Side-chain replacements in a minibinder against an actinomycete acyl dehydratase

The target is an acyl dehydratase from Actinomycetes, possibly a single domain of the full protein. Its binding site is built largely from loops, flanked by helix and strand, and mixes nonpolar with charged side chains.

Target sequence: MEALQGVDALRAKVGRQLGTSSWHDVTQERIQAFADATEDWERIHLDPARAAQTPWGVTIVHGLYTLSLGPKFLYEIFSMSGHRLALNYGFDKVRFLSPVLVGSRIRMAAHLTGEERIRGGSKFRITQTFEIQDAGRPACVAESVVAYFD

Starting sequence of the 91-residue minibinder: SNMEKEIKELQKKLNKTLEELKEFVETGGHRNKEAELKIQKKGIELIMDILWAMIRAVDKDDKKELEKLLEKIMDKMEEQGLMELYNKLFQ

Folding the sequences together gives this model.
């Protein structure tokens, strides 16, 4: 984690990779918990007999489970201080690219791609690339927007 | 460019996958679940590889070429009823 003091410190990193998170273990217990919390009990996530009828043979996690780890992973990469307020503006785009099998490890790389000055602060665009251990294609790519106010 | 090279490799994968899909159809493949899963996996992974390349492509012509590859594999898989699983993968 890199501690950044104020909007100017983050601005100085525009165009750069901010870093990479630690690995997160995807377990069946975590998949079940996400399913229960979101009421998305689709059998390809939860039922080994159904999963055996897919090309991957085992259960896979929901696409949104992976995306939802973004805030935790981002905090592992950097933290901000010296601002008045931070707002999660959401995402401009999200693309799911690879199934994440139970037992896989995922992490996130963050690339600070741009800034837009706004009244009282700045919006920053961060590309979040969710990587699967030992895979060449990411699980998910998300273009996130966060604002920091002075 | 590296993207032009990657597009050529994807075109080769597409051509091979289409040949295998034709063979699958001609040999009564839906009655063989193992053969169905094999061709389904190959087609879905090709779709995913093309989508990943489209995210990285910056050249307008490269993006257009990748869209053609994507449309071709998706259409052929859909003709054989093999796209239903793909539609659920990231639900």
């Amino acid at each position: 984690m890199e501690a950044l003091q104020g909007v100017d410190a983050l601005r100085a990193k525009v165009g750069r990779q901010l870093g990479t998170s630690s690995w997160h273990d995807v377990t069946q217990e975590r998949i079940q918990a996400f399913a229960d919390a979101t009421e998305d009990w689709e059998r390809i996530h939860l039922d080994p007999a159904r999963a055996a009828q897919t090309p991957w043979g085992v259960t896979i996690v929901h696409g949104l489970y992976t995306l939802s780890l973004g805030p935790k992973f981002l905090y592992e990469i950097f933290s901000m201080s010296g601002h008045r307020l931070a707002l999660n503006y959401g995402f401009d785009k999200v693309r799911f690219l690879s199934p994440v099998l139970v037992g896989s490890r995922i992490r996130m790389a963050a690339h600070l791609t741009g800034e837009e000055r706004i009244r009282g602060g700045s919006k920053f665009r961060i590309t979040q690339t969710f990587e699967i251990q030992d895979a060449g294609r990411p699980a998910c790519v998300a273009e996130s927007v966060v604002a920091y106010f002075d | 460019s590296n993207m032009e090279k990657e597009i050529k490799e994807l075109q080769k994968k597409l051509n091979k996958t289409l040949e295998e899909l034709k063979e699958f159809v001609e040999t009564g493949g839906h009655r063989n679940k193992e053969a169905e899963l094999k061709i389904q996996k190959k087609g879905i992974e090709l779709i995913m590889d093309i989508l990943w390349a489209m995210i990285r492509a910056v050249d307008k012509d490269d993006k257009k070429e990748l869209e053609k590859l994507l449309e071709k594999i998706m259409d052929k898989m859909e003709e054989q009823g093999l796209m239903e699983l793909y539609n659920k993968l990231f639900q």

Binder helices 2 and 4 cover target T54 to W56 and R95 to P99, and helix 2 also meets target R137 and P138. All structures and binding outcomes described here are predicted rather than measured. Each design is compared with the parent sequence, the best obtained up to that point.

The first design, L89->N/F90->Y, alters helix 4, where the leucine rests on target W56 and I60 and the phenylalanine on target F96 to P99. It is predicted to lower affinity. The asparagine meets target I44 instead, and the tyrosine only grazes target F96. Lost nonpolar packing is the likely cause, although the two effects cannot be separated.

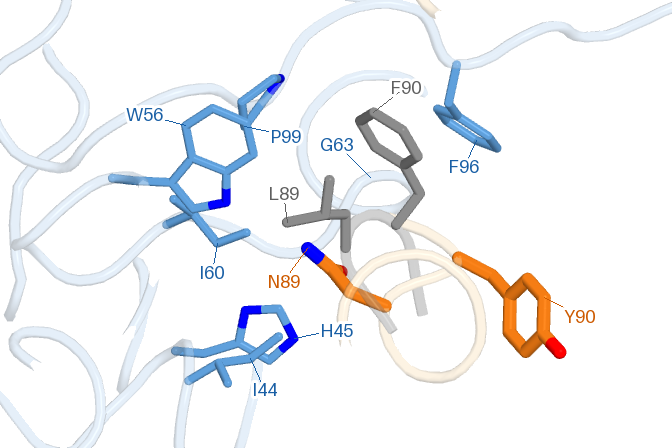
Binder L89->N/F90->Y, with old side chains in gray, new ones in orange, and target residues including W56, I60 and F96 in blue. In every panel, a dashed line is a polar contact in that particular model; the discussion ignores those that don't recur across predictions.

Q80->V replaces a helix 3 glutamine that has no persistent target contact. Relative to the parent sequence, it is predicted to favor complex formation and is carried forward. The valine has no stable partner on the target either, so contacts do not explain the gain.

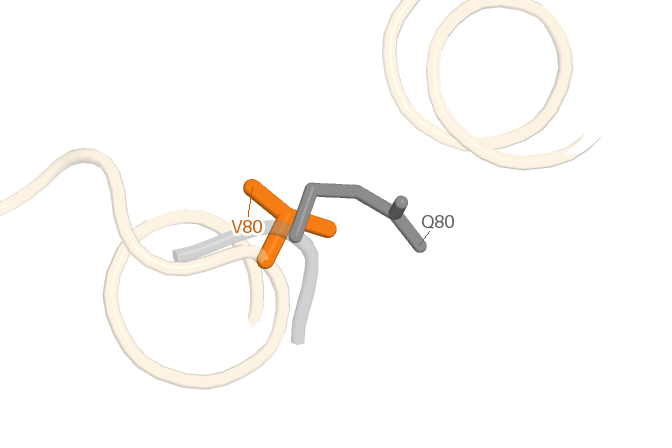
Binder Q80->V, with no target residue near enough to draw.

Q91->N changes the binder's terminal residue, which has a backbone hydrogen bond to target H45. The computed effect on binding is neutral. The asparagine's backbone bonds to that of target G63, perhaps an even exchange.

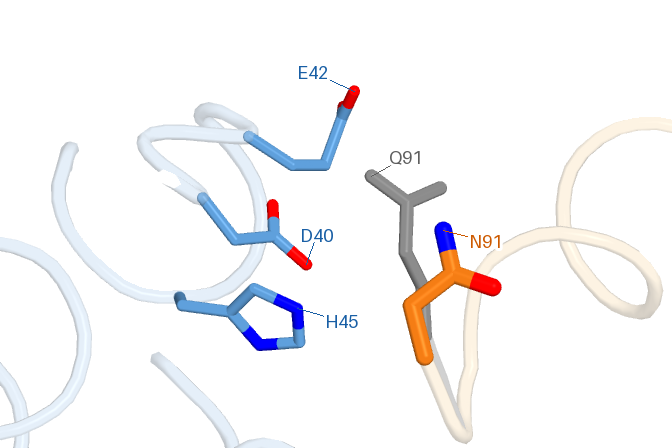
Binder Q91->N beside target D40, E42 and H45.

L85->V shortens a helix 4 side chain lying against target T54 and P55. In the model, it performs much like the parent sequence. The valine retains only target T54, while binder M48 gains target W56 and binder F90 loses target P99, changes that may offset one another.

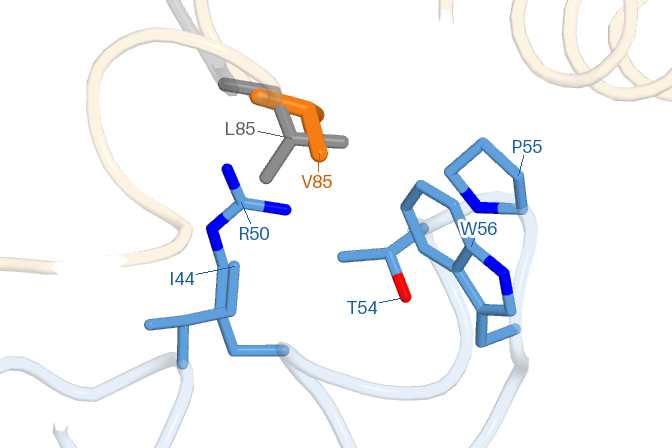
Binder L85->V near target T54, P55 and W56.

R56->K, at a helix 2 position without lasting target contact, yields a binder of equivalent predicted affinity. The lysine likewise finds no partner and conserves the charge, which probably accounts for the tolerance.

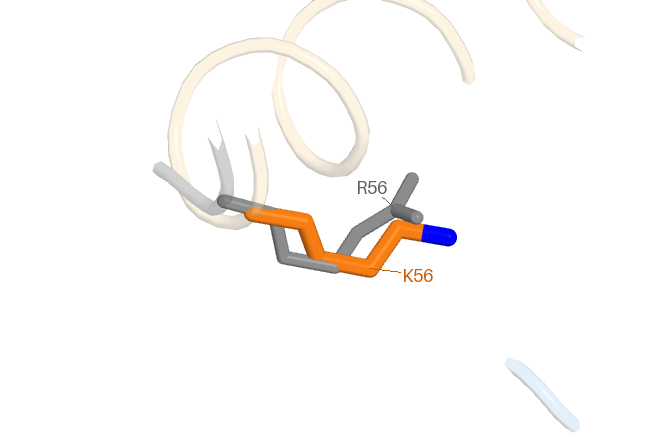
Binder R56->K, with no target residue within drawing range.

K33->S/Q91->H replaces a helix 2 lysine touching target Q53 and the glutamine bonded to target H45. The pair is predicted to preserve affinity. The serine disengages, while the histidine hydrogen-bonds to target D40 and, through its backbone, to target G63. Binder L85 and F90 also add packing, without evident net benefit.

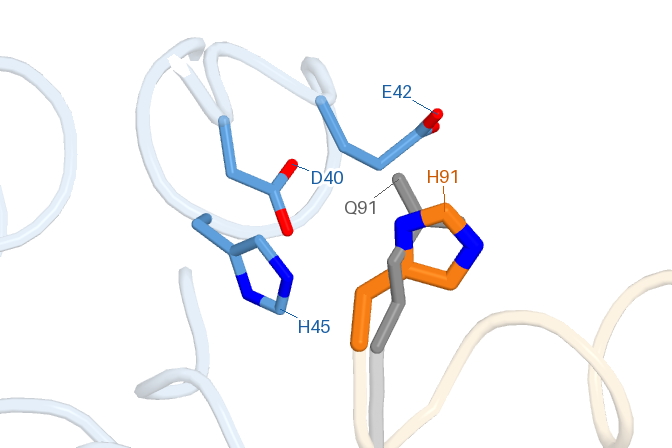
Binder Q91->H beside target D40, E42 and H45.

A53->G removes a helix 2 methyl group that makes no sustained target contact. Modelled complex formation is unaffected. The glycine also stays clear of the target, and the helix apparently tolerates its flexibility.

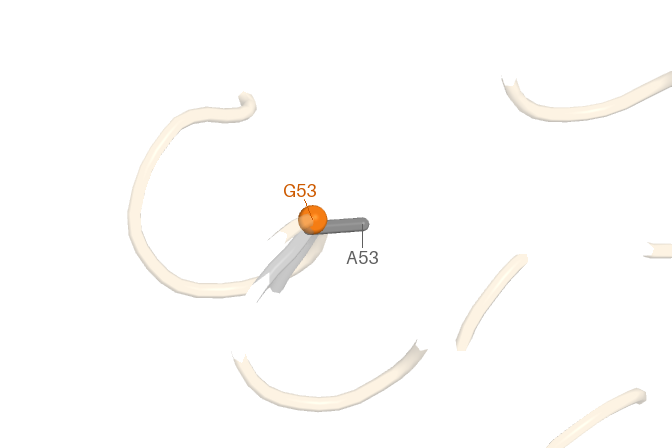
Binder A53->G, with no target residue close enough to show.

K12->E/K88->S replaces a helix 1 lysine without stable target contact and a helix 4 lysine close to the like charge of target R50. The predicted effect is neutral. The glutamate remains unengaged and the serine brushes target I44, suggesting that any repulsion relieved is minor.

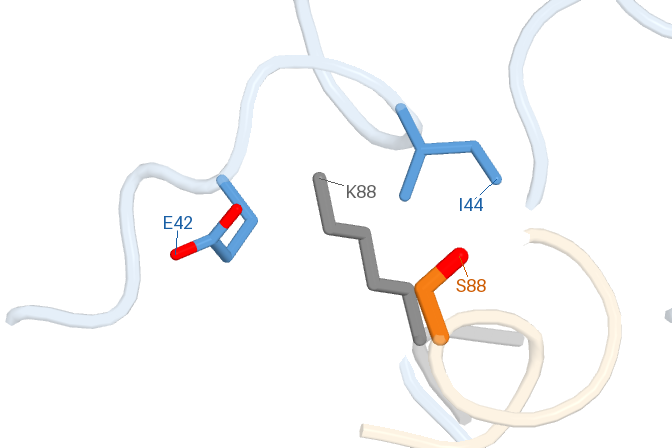
Binder K88->S near target E42 and I44.

L51->P substitutes a helix 2 leucine in marginal contact with target L97. Computed binding looks about the same. The proline keeps that light contact, while small gains and losses occur elsewhere. Since proline usually disrupts helices, this tolerance should be generalized cautiously.

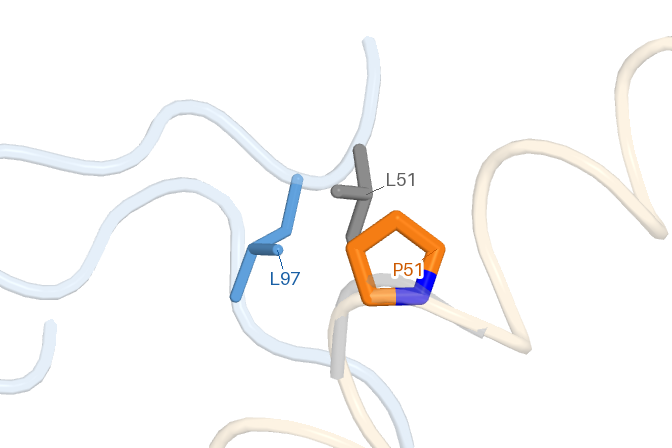
Binder L51->P next to target L97.

L85->S/Q91->T alters the leucine on target T54 and P55 and the glutamine bonded to target H45. It yields a binder predicted to be looser. The threonine keeps the backbone bond, but the serine scarcely reaches target P55, and binder L89 and F90 lose target I60 and P99, respectively. Helix 4 appears less well seated.

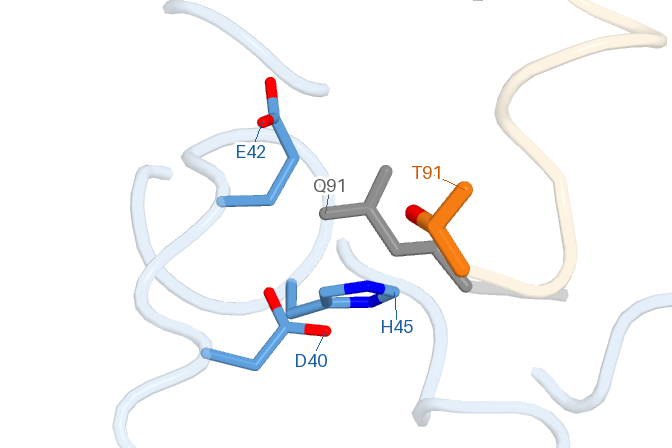
Binder Q91->T with target D40, E42 and H45.

L85->I exchanges the same leucine, on target T54 and P55, for its isomer. The variant is predicted to maintain affinity. The isoleucine shifts to target I44, while binder M48 loses target S98 and binder Q91 its bond to target H45. As with valine, nonpolar character may matter more here than exact shape.

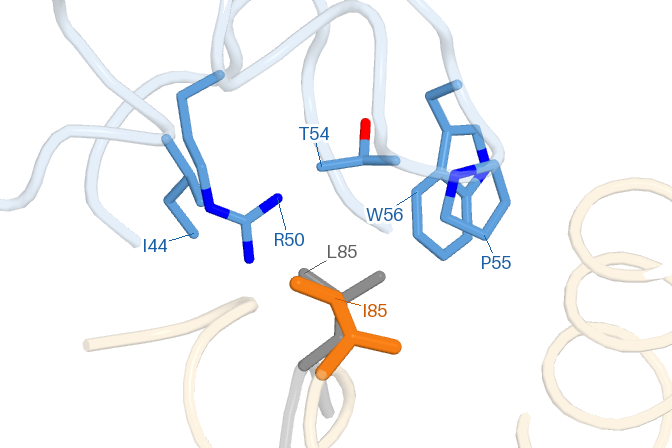
Binder L85->I among target I44, T54 and P55.

Q91->T alone replaces the glutamine bonded to target H45. Relative to the parent sequence, predicted complex formation is unchanged. The threonine hydrogen-bonds to target H45 and the backbone of target G63. This points to L85->S as the likely liability in the earlier pair, serine presumably being too small and polar.

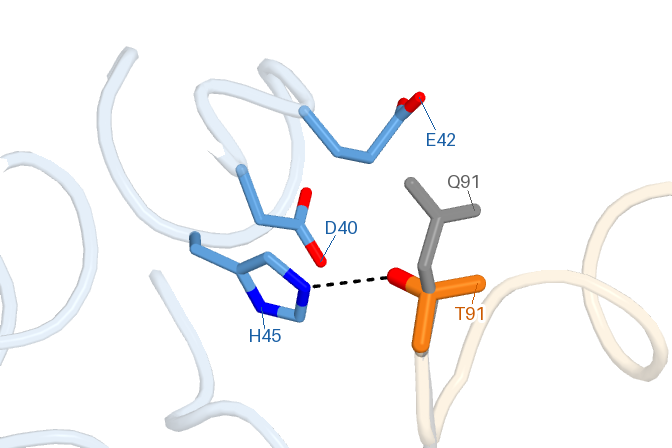
Binder Q91->T beside target D40, E42 and H45.

W52->I replaces the helix 2 tryptophan lying across target L97, R137 and P138. The computed effect on binding is unfavorable. The isoleucine reaches the same residues, and binder E45 and M48 even gain contacts, so the identity of the partners does not explain the loss. The broad indole ring may cover them more fully.

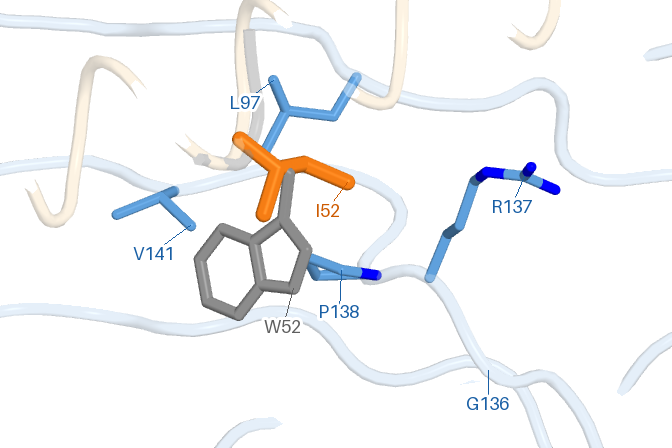
Binder W52->I facing target L97, R137 and P138.

L51->E introduces an acid where the leucine grazes target L97. In the model it is an improvement, and it joins Q80->V in the parent sequence. The glutamate has the same faint contact, which leaves the gain unexplained, although attraction to target R95 is plausible.

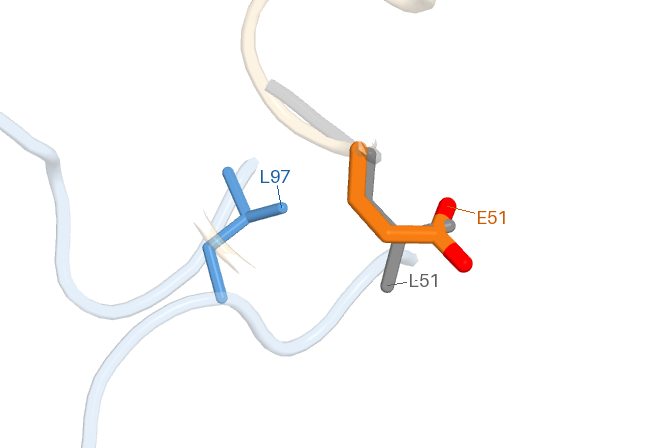
Binder L51->E next to target L97.

W52->V, applied to the tryptophan on target L97, R137 and P138, yields weaker predicted binding. The valine loses target P138, and a new contact between binder I55 and target V141 apparently cannot compensate for the smaller side chain.

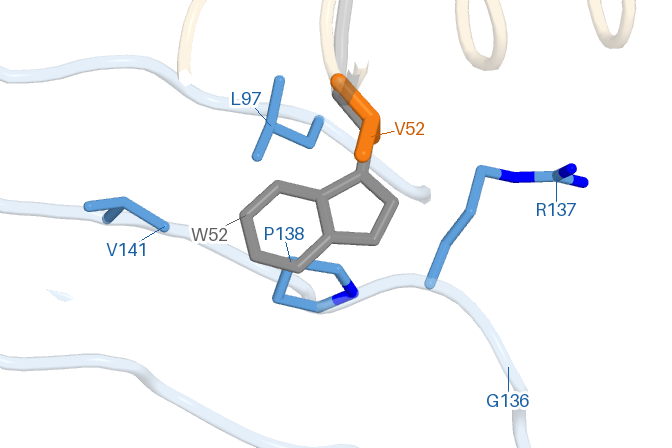
Binder W52->V facing target L97, R137, P138 and V141.

W52->L again replaces the ring covering target L97, R137 and P138. It is predicted to reduce affinity. The leucine keeps target R137 and P138 but misses L97. Together, the three aliphatic replacements suggest a need for a large aromatic face, a type of surface well suited to arginine and proline.

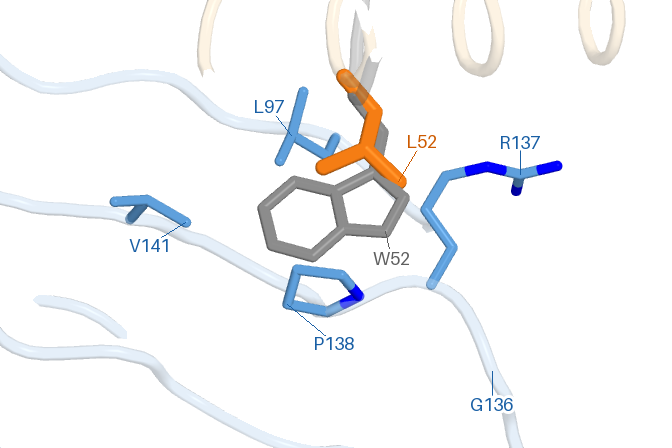
Binder W52->L facing target L97, R137 and P138.

M48->L/L89->F changes a helix 2 methionine against target L97, S98, P99 and R137, and the helix 4 leucine against target W56 and I60. The pair is predicted to favor complex formation, and both enter the parent sequence. Binder L48 retains target L97 and R137, while binder F89 settles against target I44, H45 and W56. Binder K88 gains target E42 and binder F90 gains target W56, although binder I44 leaves that tryptophan and backbone bonds at the binder's terminus are lost. The added ring may fill this region better, but neither replacement is tested alone.

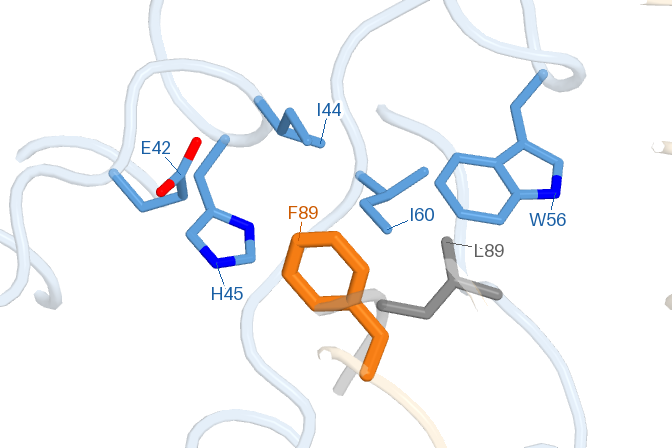
Binder L89->F among target I44, H45, W56 and I60.

K33->Y/Q40->F places rings at helix 2 positions touching target Q53 and P55, respectively. The predicted effect is strongly unfavorable. Both rings keep those partners, and the tyrosine adds a hydrogen bond to the backbone of target Q53, but the binder shifts on the site. Binder F89 gains target T54 and P55, whereas binder L37 loses target Q53, binder L85 loses target T54, and a salt bridge present in the parent between binder E51 and target R95 breaks. The combined bulk may be incompatible with the previous orientation.

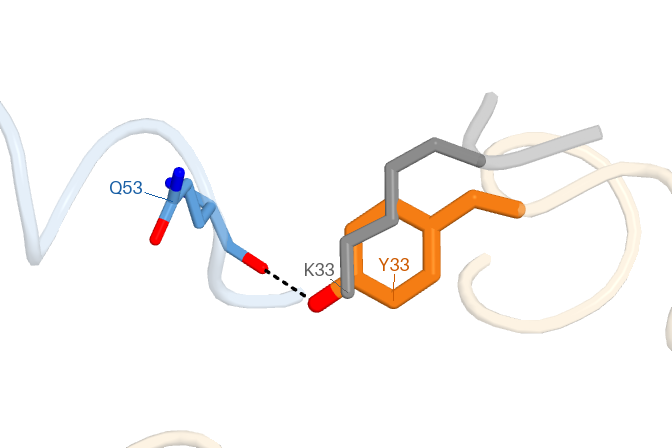
Binder K33->Y beside target Q53.

The best design overall carries M48->L/L51->E/Q80->V/L89->F. It is predicted to bind far better than the start, and its interface is modelled with confidence.

Final sequence: SNMEKEIKELQKKLNKTLEELKEFVETGGHRNKEAELKIQKKGIELILDIEWAMIRAVDKDDKKELEKLLEKIMDKMEEVGLMELYNKFFQ

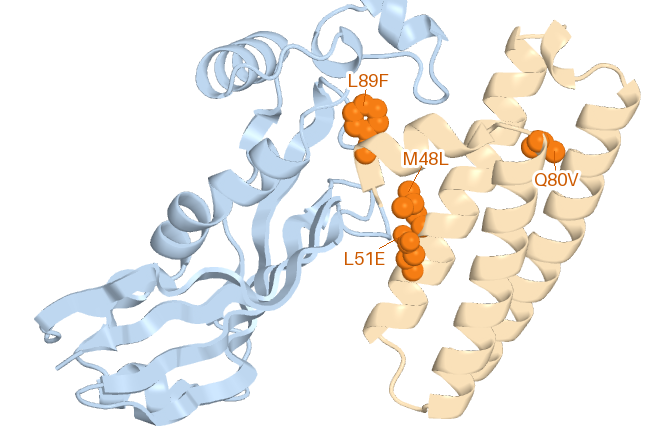
The final complex, with the target in pale blue, the binder in pale orange, and side chains differing from the start as orange spheres.

Against this target, the predictions favor a nonpolar interface bordered by complementary charges. On binder helix 2, tryptophan is preferred at position 52, over target L97, R137 and P138, with leucine at 48 and isoleucine at 55 alongside. On helix 4, the favored arrangement is a branched nonpolar residue at 85 and phenylalanines at 89 and 90, around target W56. In the best model, binder E45 and D49 pair with target R137, binder E51 with target R95, and binder K88 with target E42. Valine is favored at binder position 80, away from the interface, while position 91 accepts several polar residues. The predictions argue against smaller aliphatic residues at binder position 52, serine at 85, more polar residues at 89 and 90 together, and paired aromatic rings at 33 and 40.